Fitting an antibody to an exposed strand and turn

A protein surface that mixes acidic, basic and greasy side chains with exposed backbone poses a chemical problem: a binder must replace the water around polar groups with suitable partners while covering the nonpolar ones. Here that surface belongs to a UPF0033 domain-containing protein from Methanoculleus, and the binder is an antibody Fv. All structures are models, so every effect on binding is a prediction and none is a measurement.

Target sequence: MYADLTADCIGACEAPMLIVKEMFGRLKKGQVLQVETDKPGVVQDVTSWAESQGFSIEEQLKNAGVTTLYIRKTAEWSEEQEKTVQTAEQRR

Starting Fv: VH: EVQLVESGGGLVQPGGSLRLSCAASGFTFSSYTMNWVRQAPGKGLEWVSYIQSPGGRTYYADSVKGRFTISRDNAKNSLYLQMNSLRAEDTAVYYCARNTKLGSGGNGVLKMEYWGQGTLVTVSS VL: DIVMTQSPLSLPVTPGEPASISCRSSQSLLDFDGDNDLDWYLQKPGQSPQLLIYLASNRASGVPDRFSGSGSGTDFTLKISRVEAEDVGVYYCMQNVGRPTFGQGTRLEIK

Co-folded model of the target and the binder:
Amino acid sequence: MYADLTADCIGACEAPMLIVKEMFGRLKKGQVLQVETDKPGVVQDVTSWAESQGFSIEEQLKNAGVTTLYIRKTAEWSEEQEKTVQTAEQRR
Amino acid sequence: EVQLVESGGGLVQPGGSLRLSCAASGFTFSSYTMNWVRQAPGKGLEWVSYIQSPGGRTYYADSVKGRFTISRDNAKNSLYLQMNSLRAEDTAVYYCARNTKLGSGGNGVLKMEYWGQGTLVTVSS
Amino acid sequence: DIVMTQSPLSLPVTPGEPASISCRSSQSLLDFDGDNDLDWYLQKPGQSPQLLIYLASNRASGVPDRFSGSGSGTDFTLKISRVEAEDVGVYYCMQNVGRPTFGQGTRLEIK
Repeated sequence: MYADLTADCIGACEAPMLIVKEMFGRLKKGQVLQVETDKPGVVQDVTSWAESQGFSIEEQLKNAGVTTLYIRKTAEWSEEQEKTVQTAEQRR
Repeated sequence: EVQLVESGGGLVQPGGSLRLSCAASGFTFSSYTMNWVRQAPGKGLEWVSYIQSPGGRTYYADSVKGRFTISRDNAKNSLYLQMNSLRAEDTAVYYCARNTKLGSGGNGVLKMEYWGQGTLVTVSS
Repeated sequence: DIVMTQSPLSLPVTPGEPASISCRSSQSLLDFDGDNDLDWYLQKPGQSPQLLIYLASNRASGVPDRFSGSGSGTDFTLKISRVEAEDVGVYYCMQNVGRPTFGQGTRLEIK
């Protein structure tokens, strides 16, 4: 599937949810973030986060120990959601 | 119909370089992970490299890492393999292969379902 | 890398009889999702490889039901219930839990 941005969380990857949220925030409504990870915990966290926000997981693929998620920004982030991401980044 | 056509094989001296191409048609090339797989004459299959879609992460077998570079040009529906510092053991037929998403439900798995005809690379003095 | 070991390497078979090919991996092929990421390929004489079985037991599109795959963890088997002349070729197992690696191949021949 096509993606507008890619978040690479394969191998040594610290703060994967911050990377995913920061890159997703760069997207316009209707655009797609590709998330690549070899970590089942990241798959679970990204999936739970996307569902909690109402974003669509368009596709999930598995190959050679790597899971690839395609997440569509189906709605604009609210101002409150953007502030939450910025605050978490500052604490890191 | 899905078609994959390799080209660029030939005779090359050890230490030389060669660039293989794979022309793709019949599908949206930029949406698919692509592979190179080789087979030495009279020998078994050896996976060489793959590149994620649309032009993401690349992976290599240890035997070629640092010498071979996989790339793609999605505008030209083409996959490439740049081979440098060639050795006699790189002599093989080189196949390109497209992954297909298989399975049902939320988790798809990528498997090499479509293969080209191969192009022969001979590394000899 | 995960080492894949096939046996036998050569398998002469009388048409109409069953055939069985073994594949063993140096480590478990069970992934986090509970799938055994082991595939089988056939390369007929003069042809490119074709996918037969994926995830240990699933037949690829167009593969006859006389082909079946089984096994879990490190031990896997491909069975052909009744060998036909068109089944001649080299059979490869391949793991995809990590970077893909193939077995050495099993050459199936008609006696």

Antibody residues are marked HC or LC for heavy or light chain and numbered sequentially along each chain; unmarked residues belong to the target. The site centers on the strand from Glu59 to Asn63 and the turn at Ala64 and Gly65. Each variant is compared with the parent, the best design up to that point.

Variant 1. HC K101V replaces a CDR-H3 lysine that forms a salt bridge with Glu59 and rests against Leu61. The prediction is essentially unchanged, and the parent stays. Valine keeps the Leu61 contact without the charge, suggesting that this salt bridge contributes little.

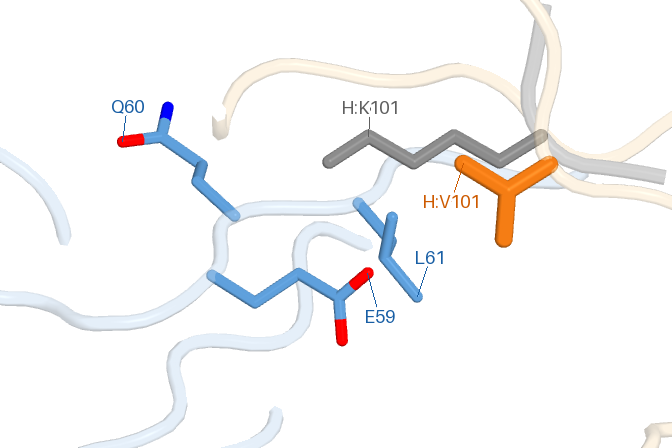
HC K101V beside Glu59, Gln60 and Leu61, with the old side chain gray, the new one orange and the target blue. Only one of the repeated predictions is pictured each time, with dashes for its possible hydrogen bonds; the discussion ignores those that don't recur across predictions.

Variant 2. HC G108M and HC L110P alter CDR-H3, where the glycine makes backbone hydrogen bonds with Gln60 and Lys62, and the leucine bonds to the Lys62 backbone while touching Leu61 and Asn63. The variant comes out far behind in the prediction and is dropped. No reliable pose emerges. Proline lacks an amide hydrogen and may disrupt the backbone pairing, although the two replacements cannot be separated.

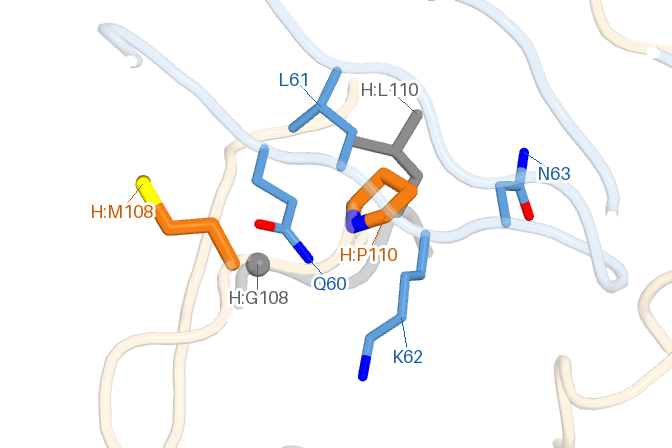
HC G108M and HC L110P with the target stretch from Gln60 to Asn63.

Variant 3. HC L110Q changes the same leucine, while LC D31Y removes a CDR-L1 salt bridge to Lys62. The calculation strongly disfavors the pair, so the parent remains. The model cannot place this Fv with confidence. Losing either nonpolar packing or charge pairing could be responsible.

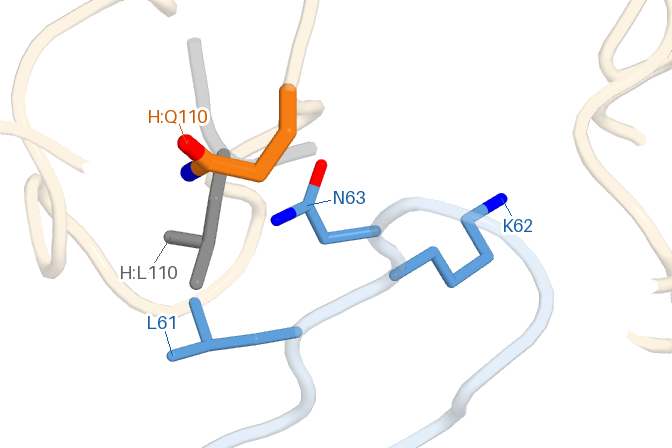
HC L110Q near Leu61, Lys62 and Asn63.

Variant 4. LC D35N turns another acidic partner of Lys62 into a neutral amide. This is a much poorer predicted binder and is set aside. Its pose is uncertain, but since asparagine nearly preserves the shape, this parent probably depends on the charge.

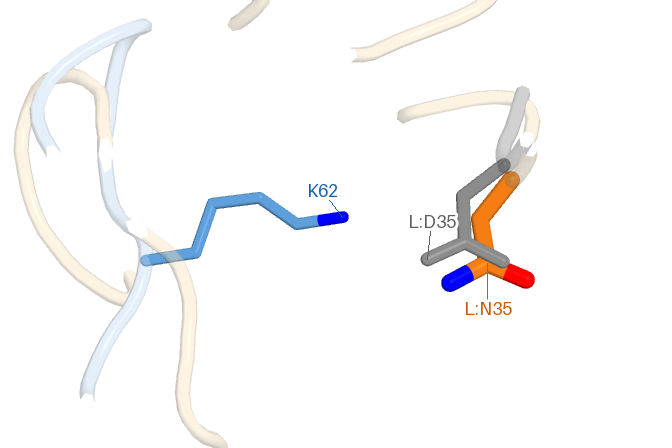
LC D35N and Lys62, with the variant overlaid on the parent's pose.

Variant 5. HC Y59R replaces a CDR-H2 tyrosine that only grazes Ile10 and Val66. The variant falls far behind in the prediction and is not kept. No dependable pose is found, and such light contacts hardly explain the loss. Perhaps the ring supports its own loop, or a charge sits badly beside these nonpolar residues.

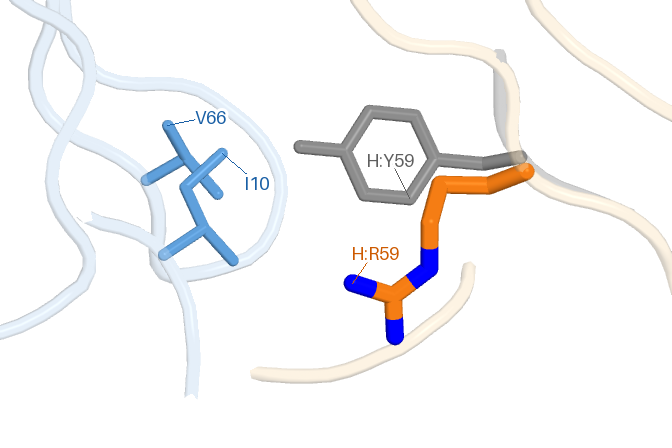
HC Y59R with Ile10 and Val66, the variant superimposed on the parent's pose.

Variant 6. HC N107I replaces a CDR-H3 asparagine lying against Gln60. The calculation favors it, and it becomes the parent. Isoleucine keeps that contact, and HC Pro54 now meets Tyr2. The asparagine had no evident hydrogen bond to the target, so a nonpolar group may cover the Gln60 methylenes at a lower cost in shed water.

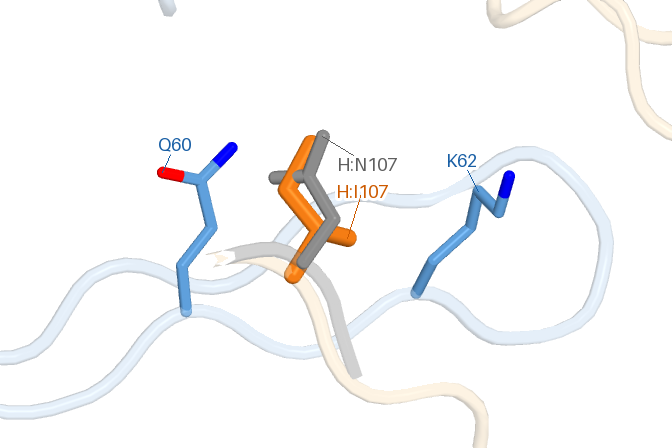
HC N107I beside Gln60 and Lys62.

Variant 7. HC S31N changes a CDR-H1 serine that touches Met1 and bonds to its backbone; LC D35T removes a salt bridge to Lys62. The result is a poorer predicted binder, and neither replacement is kept. HC Asn31 only brushes Met1, LC Thr35 offers Lys62 a neutral hydrogen bond, and the Tyr2 contact disappears. The lost charge would fit variant 4, but the changes at the target's N-terminus may also count.

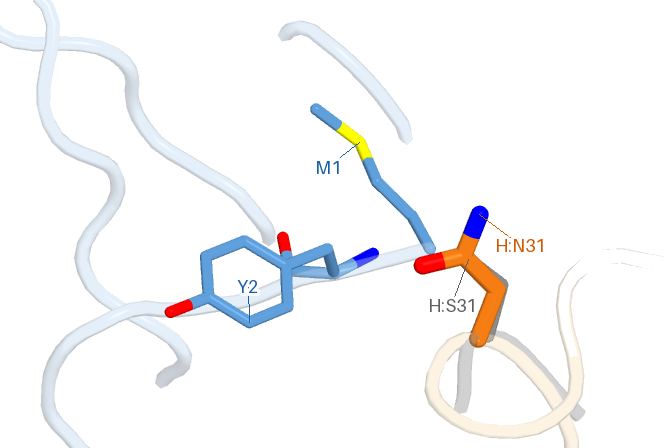
HC S31N near Met1 and Tyr2.

Variant 8. LC F32Y adds a hydroxyl to the CDR-L1 ring that sits on Pro40, and LC N96D charges a CDR-L3 residue that touches Ala64 and bonds to its backbone. This variant comes out ahead in the prediction and is the new parent. LC Tyr32 contacts Pro40, Val43, Lys62 and Thr67 and hydrogen-bonds to Gln60 and Thr67. LC Asp96 stays against Ala64 but bonds to the Gly65 backbone. LC Asp37 gains a salt bridge to Lys62 and LC Pro100 reaches Ala64, while the heavy chain gives up contacts with Met1, Tyr2 and Gln34. Tyrosine plausibly suits a patch that is both greasy and polar, though the credit belongs to the pair.

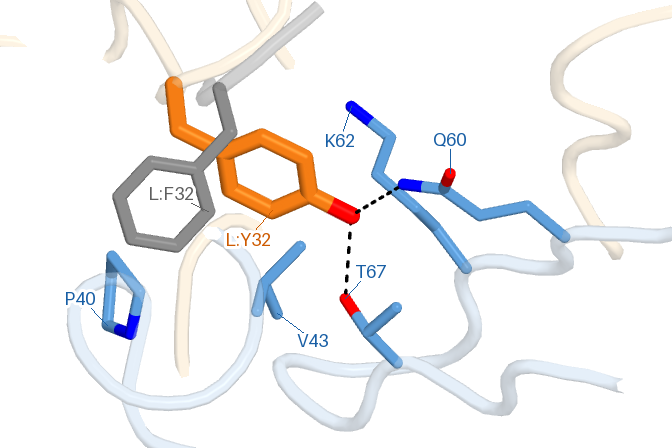
LC F32Y among Pro40, Val43, Gln60, Lys62 and Thr67, with the earlier binder overlaid on the variant's pose.

Variant 9. HC T33S trims a CDR-H1 threonine that grazes Asn63, and HC Q52L replaces a CDR-H2 glutamine hydrogen-bonded to Glu36. The pair is disfavored by the calculation and discarded. The serine makes no stable target contact, and the leucine lies against Glu36. Covering a carboxylate without bonding to it may be the cost, even though HC Tyr50 gains a hydrogen bond to Asn63 and HC Leu110 packs against Leu61.

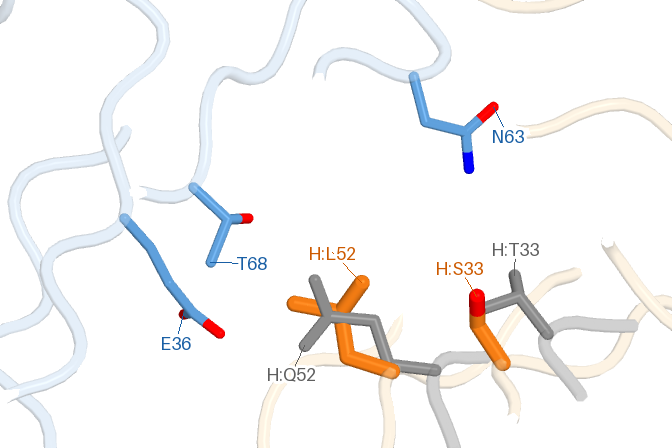
HC T33S and HC Q52L with Glu36, Asn63 and Thr68.

Variant 10. HC Y50F removes the hydroxyl from a CDR-H2 ring resting on Asn63 and Ala64, while LC R99K changes a CDR-L3 arginine that skims Ala64. The prediction stays about level, so the parent stands. Both new residues repeat the old contacts, suggesting that neither the hydroxyl nor the guanidinium is essential.

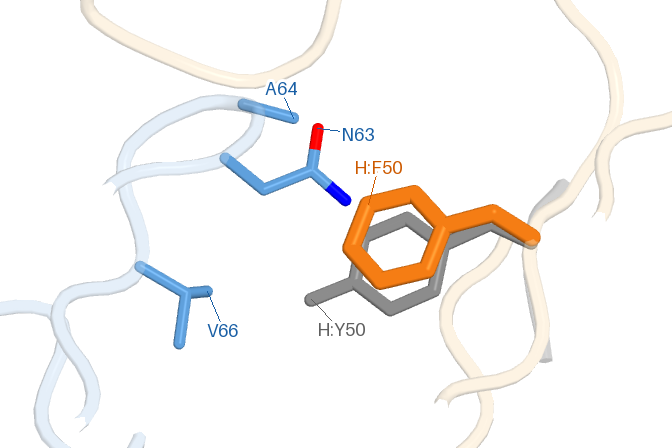
HC Y50F beside Asn63, Ala64 and Val66.

Variant 11. LC V97L lengthens a CDR-L3 valine that, in this parent, lightly touches Gly65. The variant is a far poorer predicted binder and is rejected. Leucine only grazes Ala64 and Gly65, but LC Tyr32 loses its Gln60 hydrogen bond and its packing with Val43 and Lys62. New contacts from HC Leu110 to Leu61 and LC Asp35 to Lys62 do not compensate. The differently branched side chain may shift the neighboring CDR-L1.

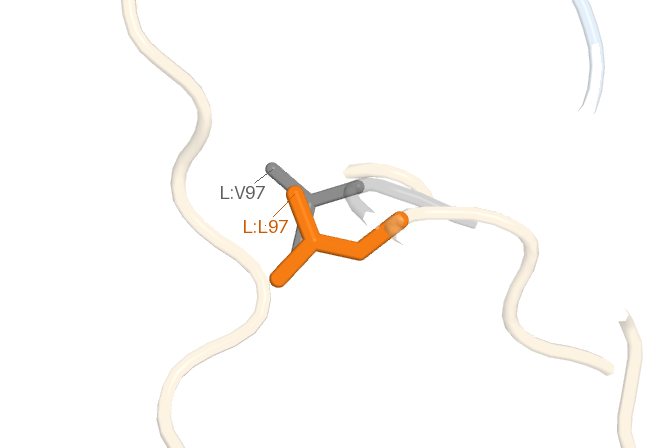
LC V97L, with no target residue near enough to be drawn.

Variant 12. HC K101R changes the lysine at Glu59 and Leu61, and HC G108E adds a side chain to the glycine paired with Gln60 and Lys62. The calculation has no clear preference, and the parent is retained. All these contacts persist, so backbone pairing at HC position 108 apparently does not require glycine.

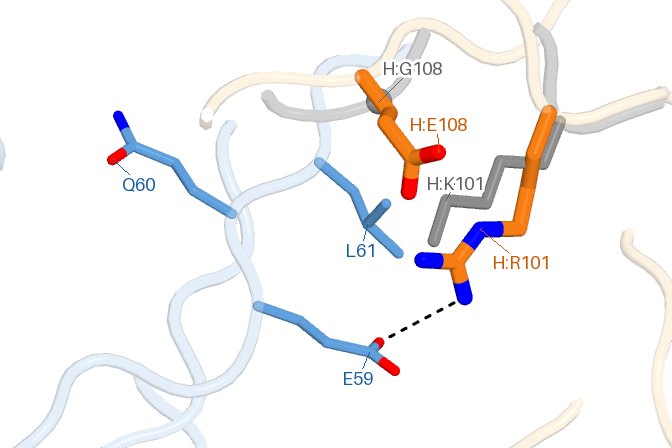
HC K101R and HC G108E with Glu59, Gln60 and Leu61.

Variant 13. HC G108K replaces that same backbone-paired glycine, and LC D35N neutralizes an aspartate that now only brushes Lys62. The variant is a better predicted binder and takes over as parent. HC Lys108 keeps both backbone partners and adds packing against Leu61, presumably through its methylenes; LC Asn35 remains marginal. The added packing may explain the gain, but it is not tested alone. Why is LC D35N acceptable here, unlike in variant 4? Probably because LC Asp37 has since taken over the salt bridge.

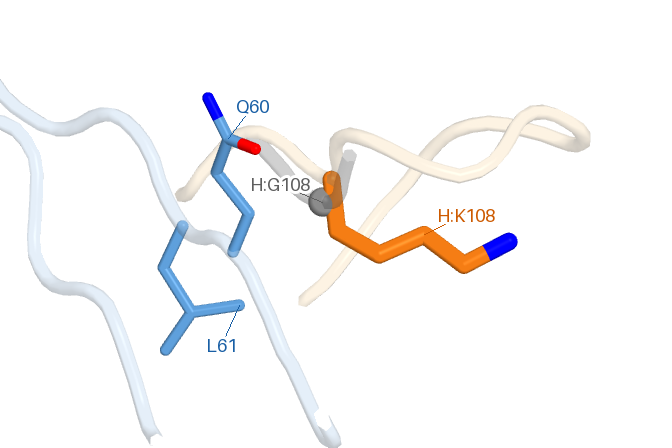
HC G108K beside Gln60 and Leu61.

Variant 14. HC N99Q extends a CDR-H3 asparagine that scarcely reaches Asn63. It comes out about even in the prediction and is not adopted. Glutamine does hydrogen-bond to Asn63, but that bond may merely replace one to water.

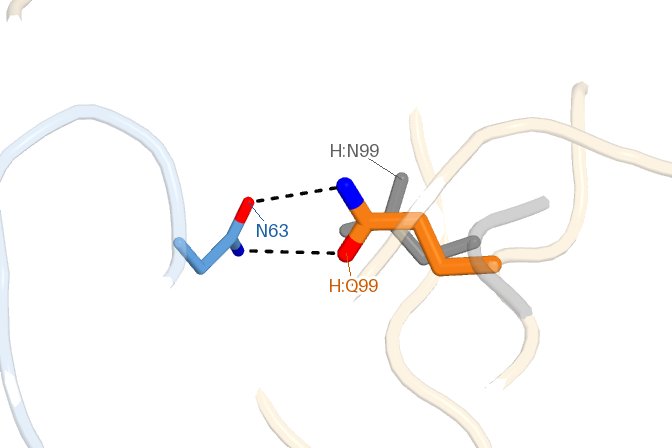
HC N99Q and Asn63.

Variant 15. HC P54S replaces a CDR-H2 proline that now lacks any stable target contact, and HC N99Q again extends the residue grazing Asn63. Predicted binding hardly moves, and the parent stays. The glutamine forms the same bond while the serine remains disengaged, so the proline seems dispensable.

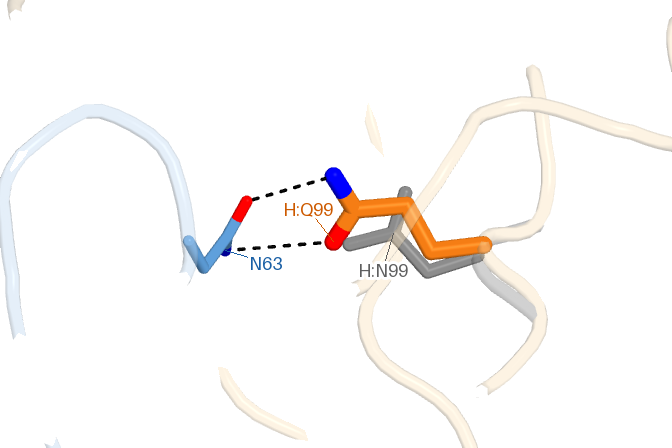
HC N99Q next to Asn63.

Variant 16. HC G106I adds bulk to a CDR-H3 glycine that skims Gln60, and LC A60L enlarges a CDR-L2 alanine with no lasting target contact. The calculation puts variant and parent roughly level, and the parent is kept. Neither side chain gains a contact, and greasy bulk presumably helps only where it meets a surface.

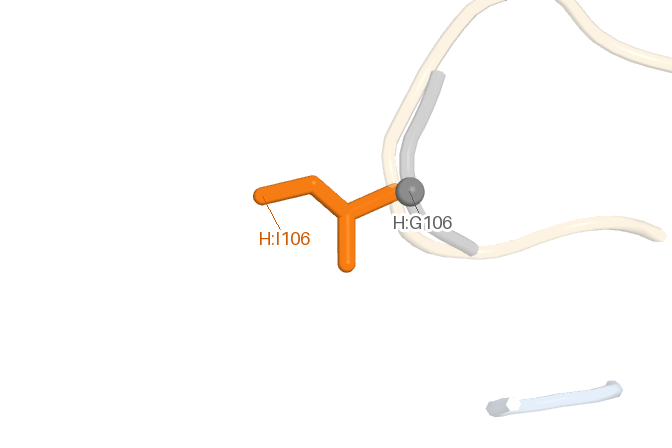
HC G106I, with no target residue close enough to show.

The best design is variant 13, carrying HC N107I and G108K with LC F32Y, D35N and N96D. It is a far better predicted binder than the starting Fv, and its interface is modeled with confidence.

Final Fv: VH: EVQLVESGGGLVQPGGSLRLSCAASGFTFSSYTMNWVRQAPGKGLEWVSYIQSPGGRTYYADSVKGRFTISRDNAKNSLYLQMNSLRAEDTAVYYCARNTKLGSGGIKVLKMEYWGQGTLVTVSS VL: DIVMTQSPLSLPVTPGEPASISCRSSQSLLDYDGNNDLDWYLQKPGQSPQLLIYLASNRASGVPDRFSGSGSGTDFTLKISRVEAEDVGVYYCMQDVGRPTFGQGTRLEIK

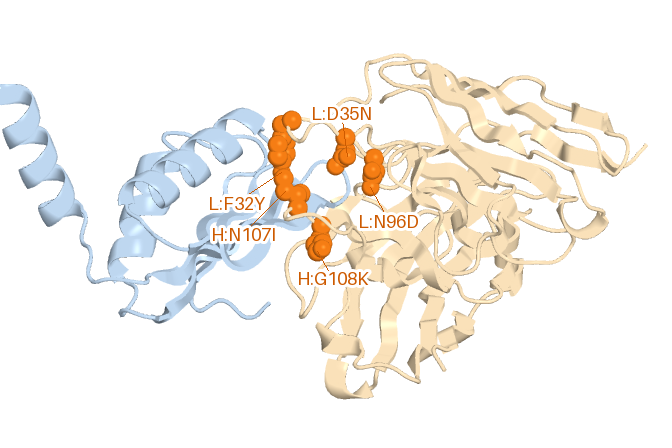
The final complex, with the target pale blue, the binder pale orange and the side chains that differ from the start as orange spheres.

The predictions favor a binder that pairs its backbone with Gln60 and Lys62, through HC positions 108 and 110, and covers that strand with aliphatic carbon from HC Ile107, Lys108 and Leu110. They favor carboxylates around Lys62, here LC Asp31, Asp33 and Asp37, and a ring with a hydroxyl at LC position 32 to serve Pro40, Val43, Gln60 and Thr67. At the turn, the best model sets HC Tyr50 and LC Pro100 against Ala64 and bonds the LC Asp96 backbone to Gly65. Nearby, HC Gln52 and Arg57 give Glu36 polar partners, the arginine also pairs with Asp8, and HC Tyr59 covers Ile10 and Val66.

The calculations argue against removing an acid that is engaged with Lys62, against leucine at LC position 97 and against arginine at HC position 59. On evidence from paired replacements only, they also discourage proline or glutamine at HC position 110 and a greasy partner for Glu36. The Glu59 salt bridge, an extra hydrogen bond to Asn63 and bulk at the rim make little predicted difference.